A binder at this site on a DUF2325 domain-containing protein has to cover a greasy helix face, accommodate the charges along its rim, and satisfy the backbone hydrogen-bonding groups of an adjacent strand and loop. All structures and binding outcomes here come from computation, and none has been measured.

Target sequence: MNVLLLGRKGVVVEEARRRLGLSGVRLYGGSNIDDVRRVFDEAPIDHVVMGAGIDLPARLEIVREIFLRSDTTTVHLKDVASGPEGFLPFVRSVLAGLRGQALDALGASR

Starting minibinder: QNFFKFFDLSPEQVVDFFLFVIAYSLKKNGYEKVAKEAYSFLYNRVGPEKFEKFLDLLEALNDGSSSEEIKELKEILRRYARRFTISPSYFQ

A model of the two together, with the target as the first chain:
Amino acid sequence: MNVLLLGRKGVVVEEARRRLGLSGVRLYGGSNIDDVRRVFDEAPIDHVVMGAGIDLPARLEIVREIFLRSDTTTVHLKDVASGPEGFLPFVRSVLAGLRGQALDALGASR
Amino acid sequence: QNFFKFFDLSPEQVVDFFLFVIAYSLKKNGYEKVAKEAYSFLYNRVGPEKFEKFLDLLEALNDGSSSEEIKELKEILRRYARRFTISPSYFQ
């Protein structure tokens, strides 16, 4: 499973990998749409998680780019209220939920 | 697909319309500043004519129309929504 993490100051992928402790997950990092384009050209990306440190217009441009490039990649935007320390807990929650959804066969949201 | 011709929307503009629906939902849930930023982004990207078309399409979706074209558009939007998460604090 290939996951791209985006934050305004970038993402320390090695620290994120250590702290998340998720087996079978390869992490990529970036901060802007050029990083997104580069990573998507290098590997198939299953999930993208964006921190709230990237302003909303830039995040929407990234969502648009991903949805035009892929019909399977999921995109997840963190709220501002949880602050920067909430980023990796949010990533863990998203990835845990996606594994549960896959086992459940269908998402509840329709 | 044929609904693209019916609505006069490119595949890119269908994604833009999805983001427009997200902005509408943010506004409805009281996130006016965030919704305004999203609307501004979309207006600048698609221009005034397509933005007005998005308003008309949203009205048609809310009208409860059951035409085959509207049903197909709703299903496409649901597929995008299943692939998209914005934190619950924006919707509560």

Binder helices 2 and 3 lie against the target helix bearing Leu60, Arg64 and Phe67, while a short binder strand pairs with target Val75 and Leu77. Each variant is built on and compared with the incumbent, the best design so far. Edited residues belong to the binder, and their contact partners to the target.

## Phe18Gln and Arg83Glu

Phe18Gln with Arg83Glu — predicted call: far worse. In the incumbent, both residues lie against target Phe67, and Arg83 also hydrogen-bonds to the backbone of Ser70, Asp71 and Thr73. The variant yields no reliable pose, so the damage cannot be apportioned.

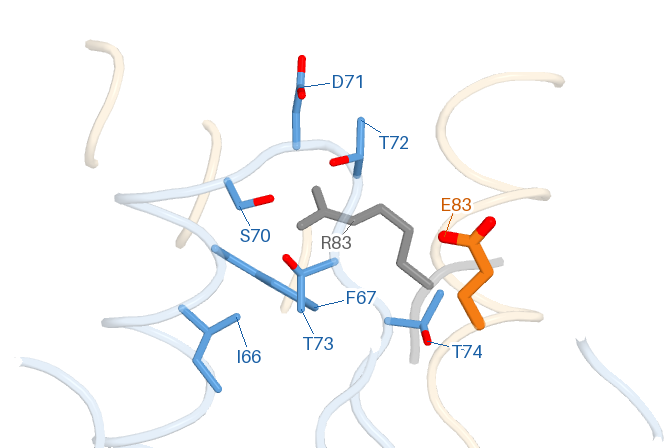
Arg83Glu is shown with the old side chain in gray, the new one in orange, and target residues, including Phe67 and Ser70 to Thr74, in blue. Here and below, any dashes link polar atoms that lie close in one sampled model; some don't hold up in repeat predictions, and the text doesn't count them.

## Arg83Met and Tyr90Phe

For the Arg83Met, Tyr90Phe variant, the modelled interface binds worse. Methionine keeps much of the arginine's packing but cannot donate its side-chain hydrogen bonds to the target loop. Binder residue 90 also leaves Asp79, and binder Ile86 leaves Leu77.

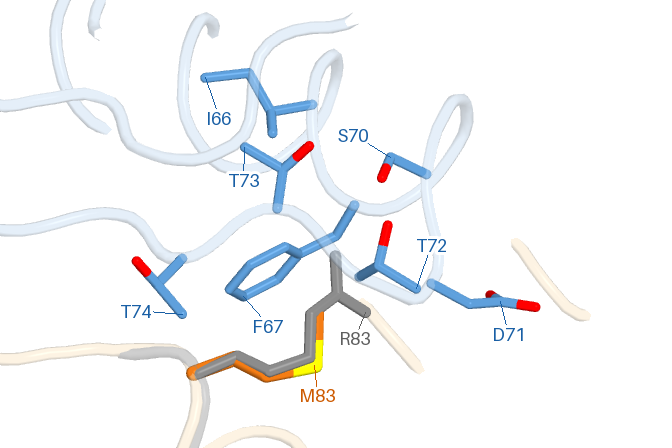
Arg83Met is shown near target Phe67, Asp71 and Thr72.

## Arg83Phe and Tyr90Met

As far as predicted binding goes, Arg83Phe with Tyr90Met is strongly detrimental. The new ring rests on Phe67, Thr72 and Thr74, but the loop hydrogen bonds again disappear, and Met90 finds no lasting partner. Hydrophobic bulk appears to be a poor substitute for a guanidinium group here.

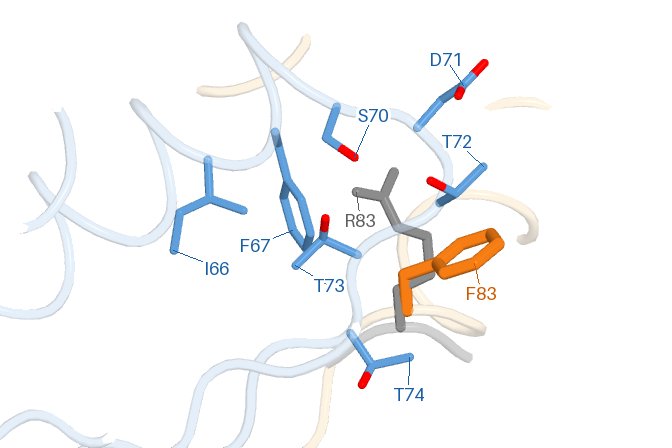
Arg83Phe is shown near target Phe67, Thr72 and Thr74.

## Ala38Arg and Ile86Val

Upon Ala38Arg and Ile86Val, the complex is expected to form much less readily. Arginine fills out alanine's marginal contact with Leu56 and Leu60 but brings positive charge near target Arg59. The shorter valine only grazes Leu77, and the binder shifts. Repulsion and lost packing could both contribute.

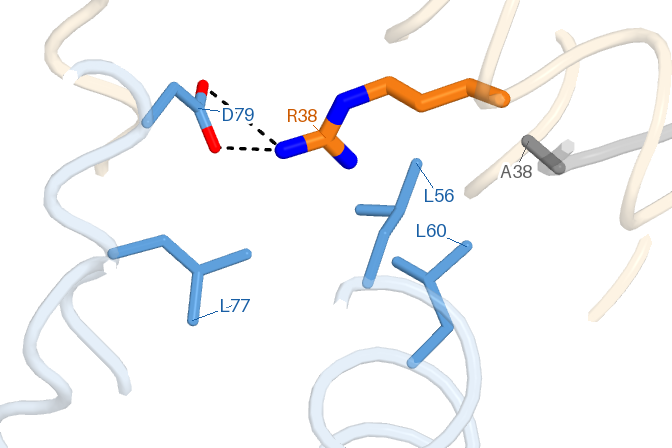
Ala38Arg is shown near target Leu56 and Leu60.

## Leu19Asp and Phe41Leu

As for Leu19Asp with Phe41Leu, the binder ends up binding far worse in the prediction, with no dependable pose. Leu19 originally skims Leu60, Val63 and Arg64, while Phe41 covers Pro57, Leu60 and Glu61. Burying a carboxylate and shrinking the aromatic side chain are both plausible penalties on this largely nonpolar face.

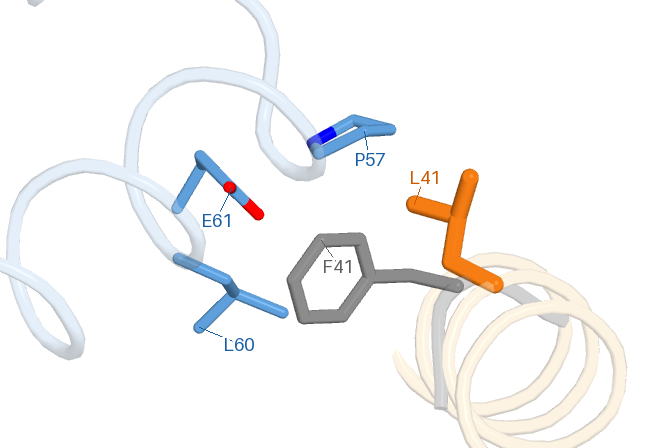
Phe41Leu is shown near target Pro57, Leu60 and Glu61, with the variant laid onto the earlier pose.

## Glu12Phe and Ser87Tyr

The Glu12Phe, Ser87Tyr variant is predicted to bind less tightly than the incumbent. Phe12 touches Arg64 and Leu68 but forfeits glutamate's salt bridge to Arg64. Tyr87 trades packing on Lys78 and Asp79 for target His76, Phe90 and Val94, and binder Thr85 loses its hold on His76. The added aromatic contacts apparently fail to repay these losses.

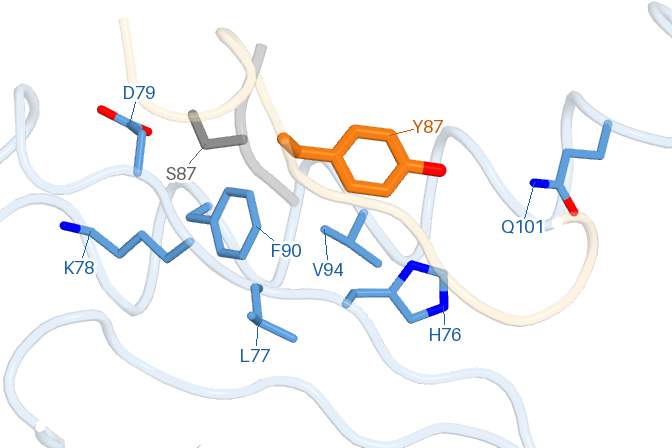
Ser87Tyr is shown near target His76, Asp79, Phe90 and Val94.

## Val15Ile and Tyr90Ser

Val15Ile with Tyr90Ser — predicted call: about the same, so the incumbent stays. Isoleucine keeps valine's partners, Arg64, Phe67 and Leu68. Ser90 gives up packing on Asp79 and gains a backbone-mediated hydrogen bond with Arg59. Binder Ser87 loses its hydrogen bond to Asp79, which suggests that this bond and the tyrosine ring are dispensable.

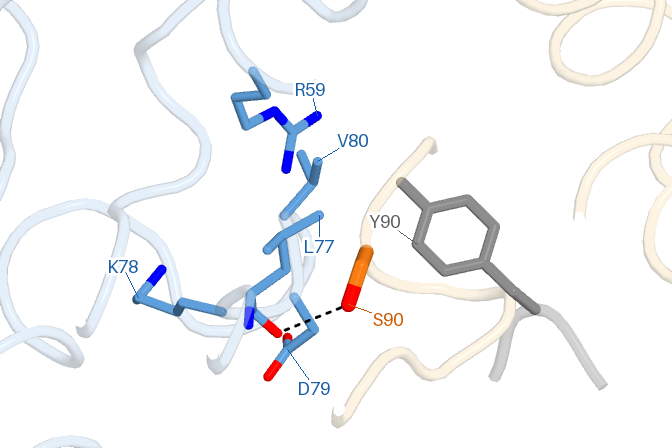
Tyr90Ser is shown near target Arg59 and Asp79, with the old binder laid onto the new pose.

## Val15Met and Arg82Glu

For the Val15Met, Arg82Glu variant, the computed interface binds worse. Methionine retains valine's partners, and binder residue 82 has no persistent target contact in either form. The contacts do not explain the decline.

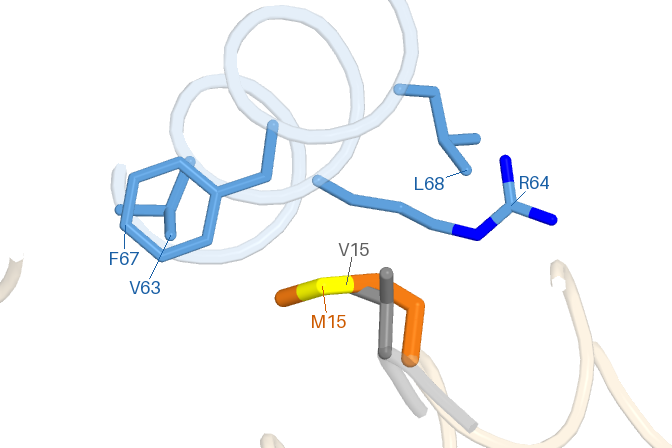
Val15Met is shown near target Arg64, Phe67 and Leu68.

## Val34Leu and Arg83Glu

For predicted binding, Val34Leu with Arg83Glu is highly detrimental. Leucine, like valine, only brushes Leu56. Glu83 keeps Phe67 and the main-chain bond to Val75 but loses the target loop, and the binder moves. A carboxylate cannot donate hydrogen bonds to backbone carbonyls, making Arg83Glu the likelier cause.

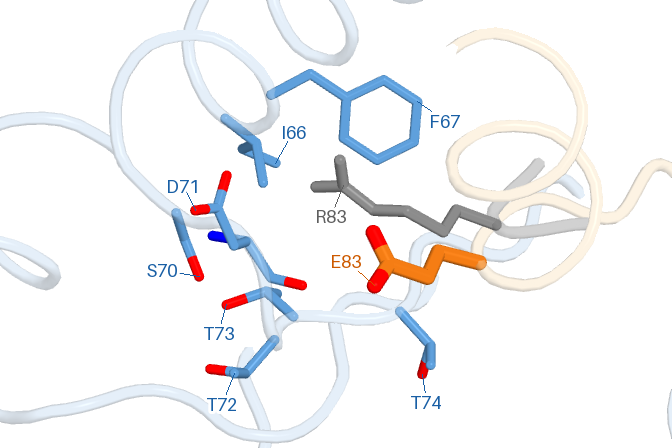
Arg83Glu is shown near target Phe67 and Ser70 to Thr74.

## Arg83Tyr and Thr85Leu

Upon Arg83Tyr and Thr85Leu, the modelled complex forms far less readily, and no trustworthy pose emerges. The edits remove both the guanidinium that binds the target loop and the threonine hydroxyl that hydrogen-bonds to His76. Either loss may matter.

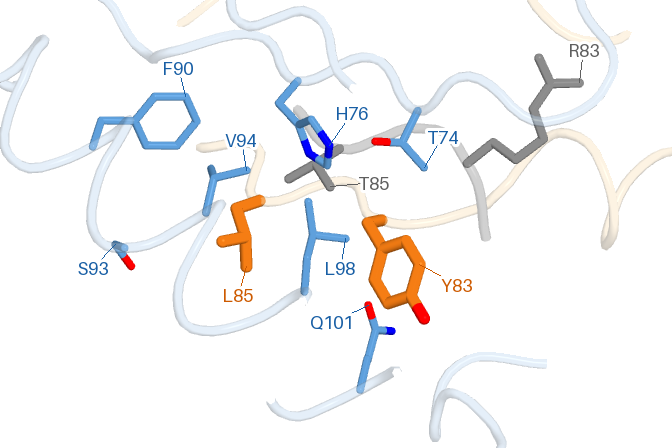
Arg83Tyr and Thr85Leu are shown near target Thr74 and His76, with the variant laid onto the earlier pose.

## Phe41Asp and Arg45Glu

As for Phe41Asp with Arg45Glu, the binder ends up with weaker predicted binding. Glu45 replaces a salt bridge to Glu61 with one to Arg64, relieving a close approach of positive charges. Asp41, however, scarcely reaches Pro57 and abandons Leu60 and Glu61. The lost aromatic cover probably outweighs any electrostatic gain.

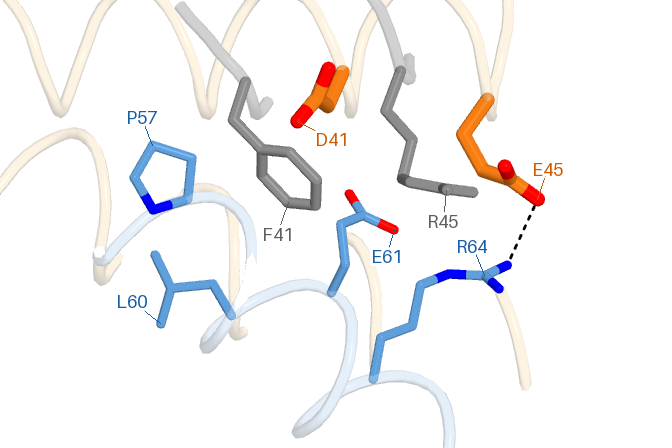
Phe41Asp and Arg45Glu are shown near target Pro57, Leu60, Glu61 and Arg64.

## Phe84Tyr and Thr85Leu

The Phe84Tyr, Thr85Leu variant should, by prediction, bind less tightly than the incumbent. Tyr84 keeps Val63 and Leu77 and adds Phe67, but carries a hydroxyl into nonpolar surroundings. Leu85 preserves strand pairing and still touches His76, without hydrogen-bonding to it. Either polarity mismatch could be responsible.

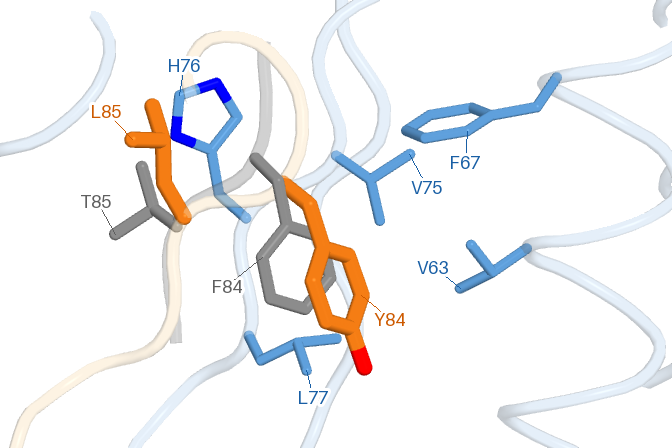
Phe84Tyr and Thr85Leu are shown near target Val63, Phe67, His76 and Leu77.

## Phe84Tyr and Tyr90Lys

Phe84Tyr with Tyr90Lys — predicted call: far worse. The pose changes, Tyr84 exchanges Leu77 for Val75, and both Lys90 and binder Ser87 lose touch with Asp79. Both Tyr84 variants decline, consistent with an unwelcome hydroxyl, although neither isolates it.

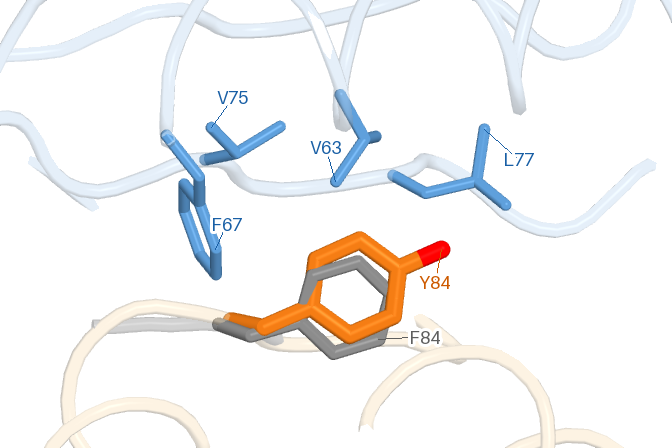
Phe84Tyr is shown near target Val63, Val75 and Leu77.

## Arg83Ser and Thr85Ile

For the Arg83Ser, Thr85Ile variant, the predicted interface binds much worse. Serine keeps Phe67 but no longer reaches the target loop, and isoleucine cannot hydrogen-bond to His76. Strand pairing survives and binder Phe84 gains packing, so these seem insufficient without the polar side chains.

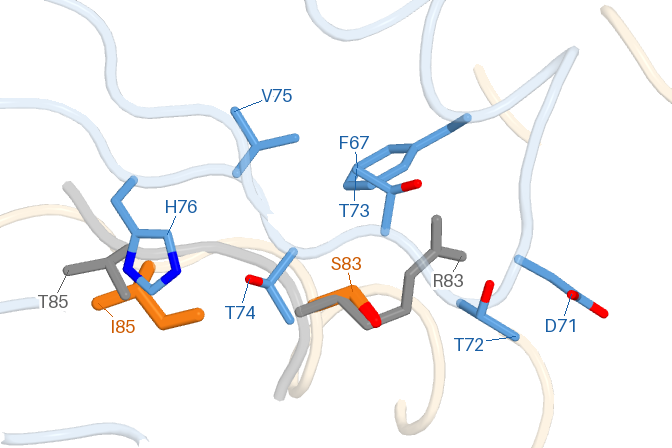
Arg83Ser and Thr85Ile are shown near target Phe67, Asp71, Val75 and His76.

## Asn29Arg and Ser87Gln

As far as predicted binding goes, Asn29Arg with Ser87Gln is beneficial, and this variant becomes the incumbent. Gln87 retains the main-chain bond to Leu77 and packing on Lys78 and Asp79. It also reaches target Phe90, and its hydrogen bond to Asp79 now goes to the backbone. Residue 29 makes no sustained target contact before or after, so glutamine is the more evident, though unproven, contributor.

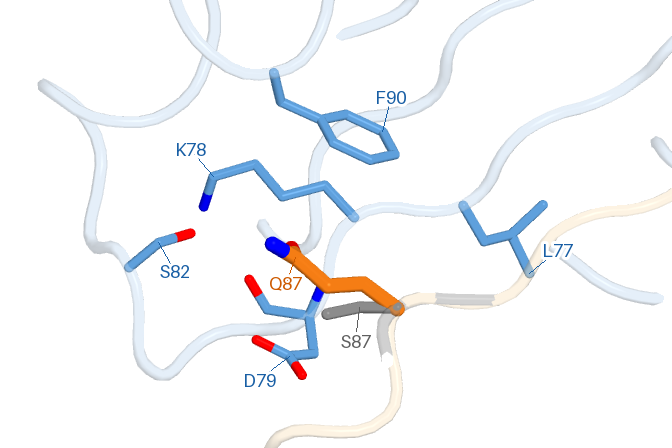
Ser87Gln is shown near target Leu77, Lys78, Asp79 and Phe90.

## Ser25Gln and Val34Glu

Upon adding Ser25Gln and Val34Glu, the complex is expected to form more readily, and both edits are kept. Glu34 settles against Leu56, which valine only grazed, perhaps using its methylene groups while leaving the carboxylate solvated. Residue 25 has no stable target contact either way, though an indirect effect remains possible.

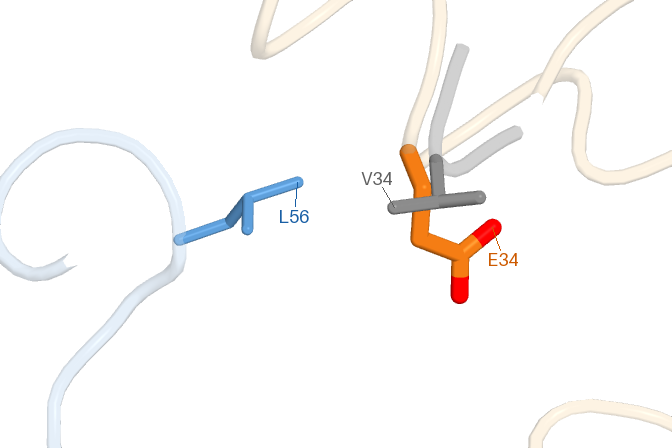
Val34Glu is shown beside target Leu56.

## The resulting design

The best design carries Ser25Gln, Asn29Arg, Val34Glu and Ser87Gln. Its interface is modelled with confidence, and it is predicted to bind better than the starting design.

Final sequence: QNFFKFFDLSPEQVVDFFLFVIAYQLKKRGYEKEAKEAYSFLYNRVGPEKFEKFLDLLEALNDGSSSEEIKELKEILRRYARRFTIQPSYFQ

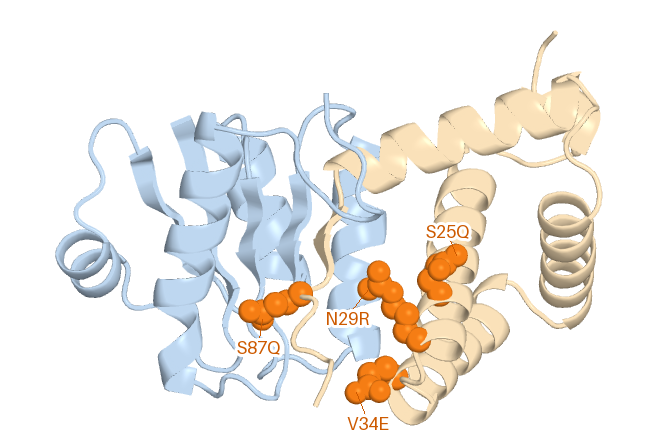
The final complex is shown with the target in pale blue, the binder in pale orange, and side chains that differ from the start as orange spheres.

## What the predictions favor

Because all edits come in pairs, these preferences are inferences. The most consistent is arginine at binder position 83, lying on target Phe67 and donating hydrogen bonds to the loop backbone. Every variant replacing it fares worse, whether with an acidic, aromatic, aliphatic or small side chain. The adjoining binder strand favors Phe84 and Ile86 for nonpolar packing, and Thr85 for its hydrogen bond to target His76.

Against the target helix, the predictions favor binder Phe18, Leu19 and Phe41, valine or isoleucine at 15, and acidic Glu12 and Asp16 facing target Arg64. At the margins they favor flexible polar side chains that also pack, namely binder Glu34 and Gln87, while position 90 tolerates serine. They argue against polar groups in the hydrophobic patch, smaller side chains at binder positions 41 and 86, positive charge near target Arg59, and trading hydrogen bonds or salt bridges for bulk.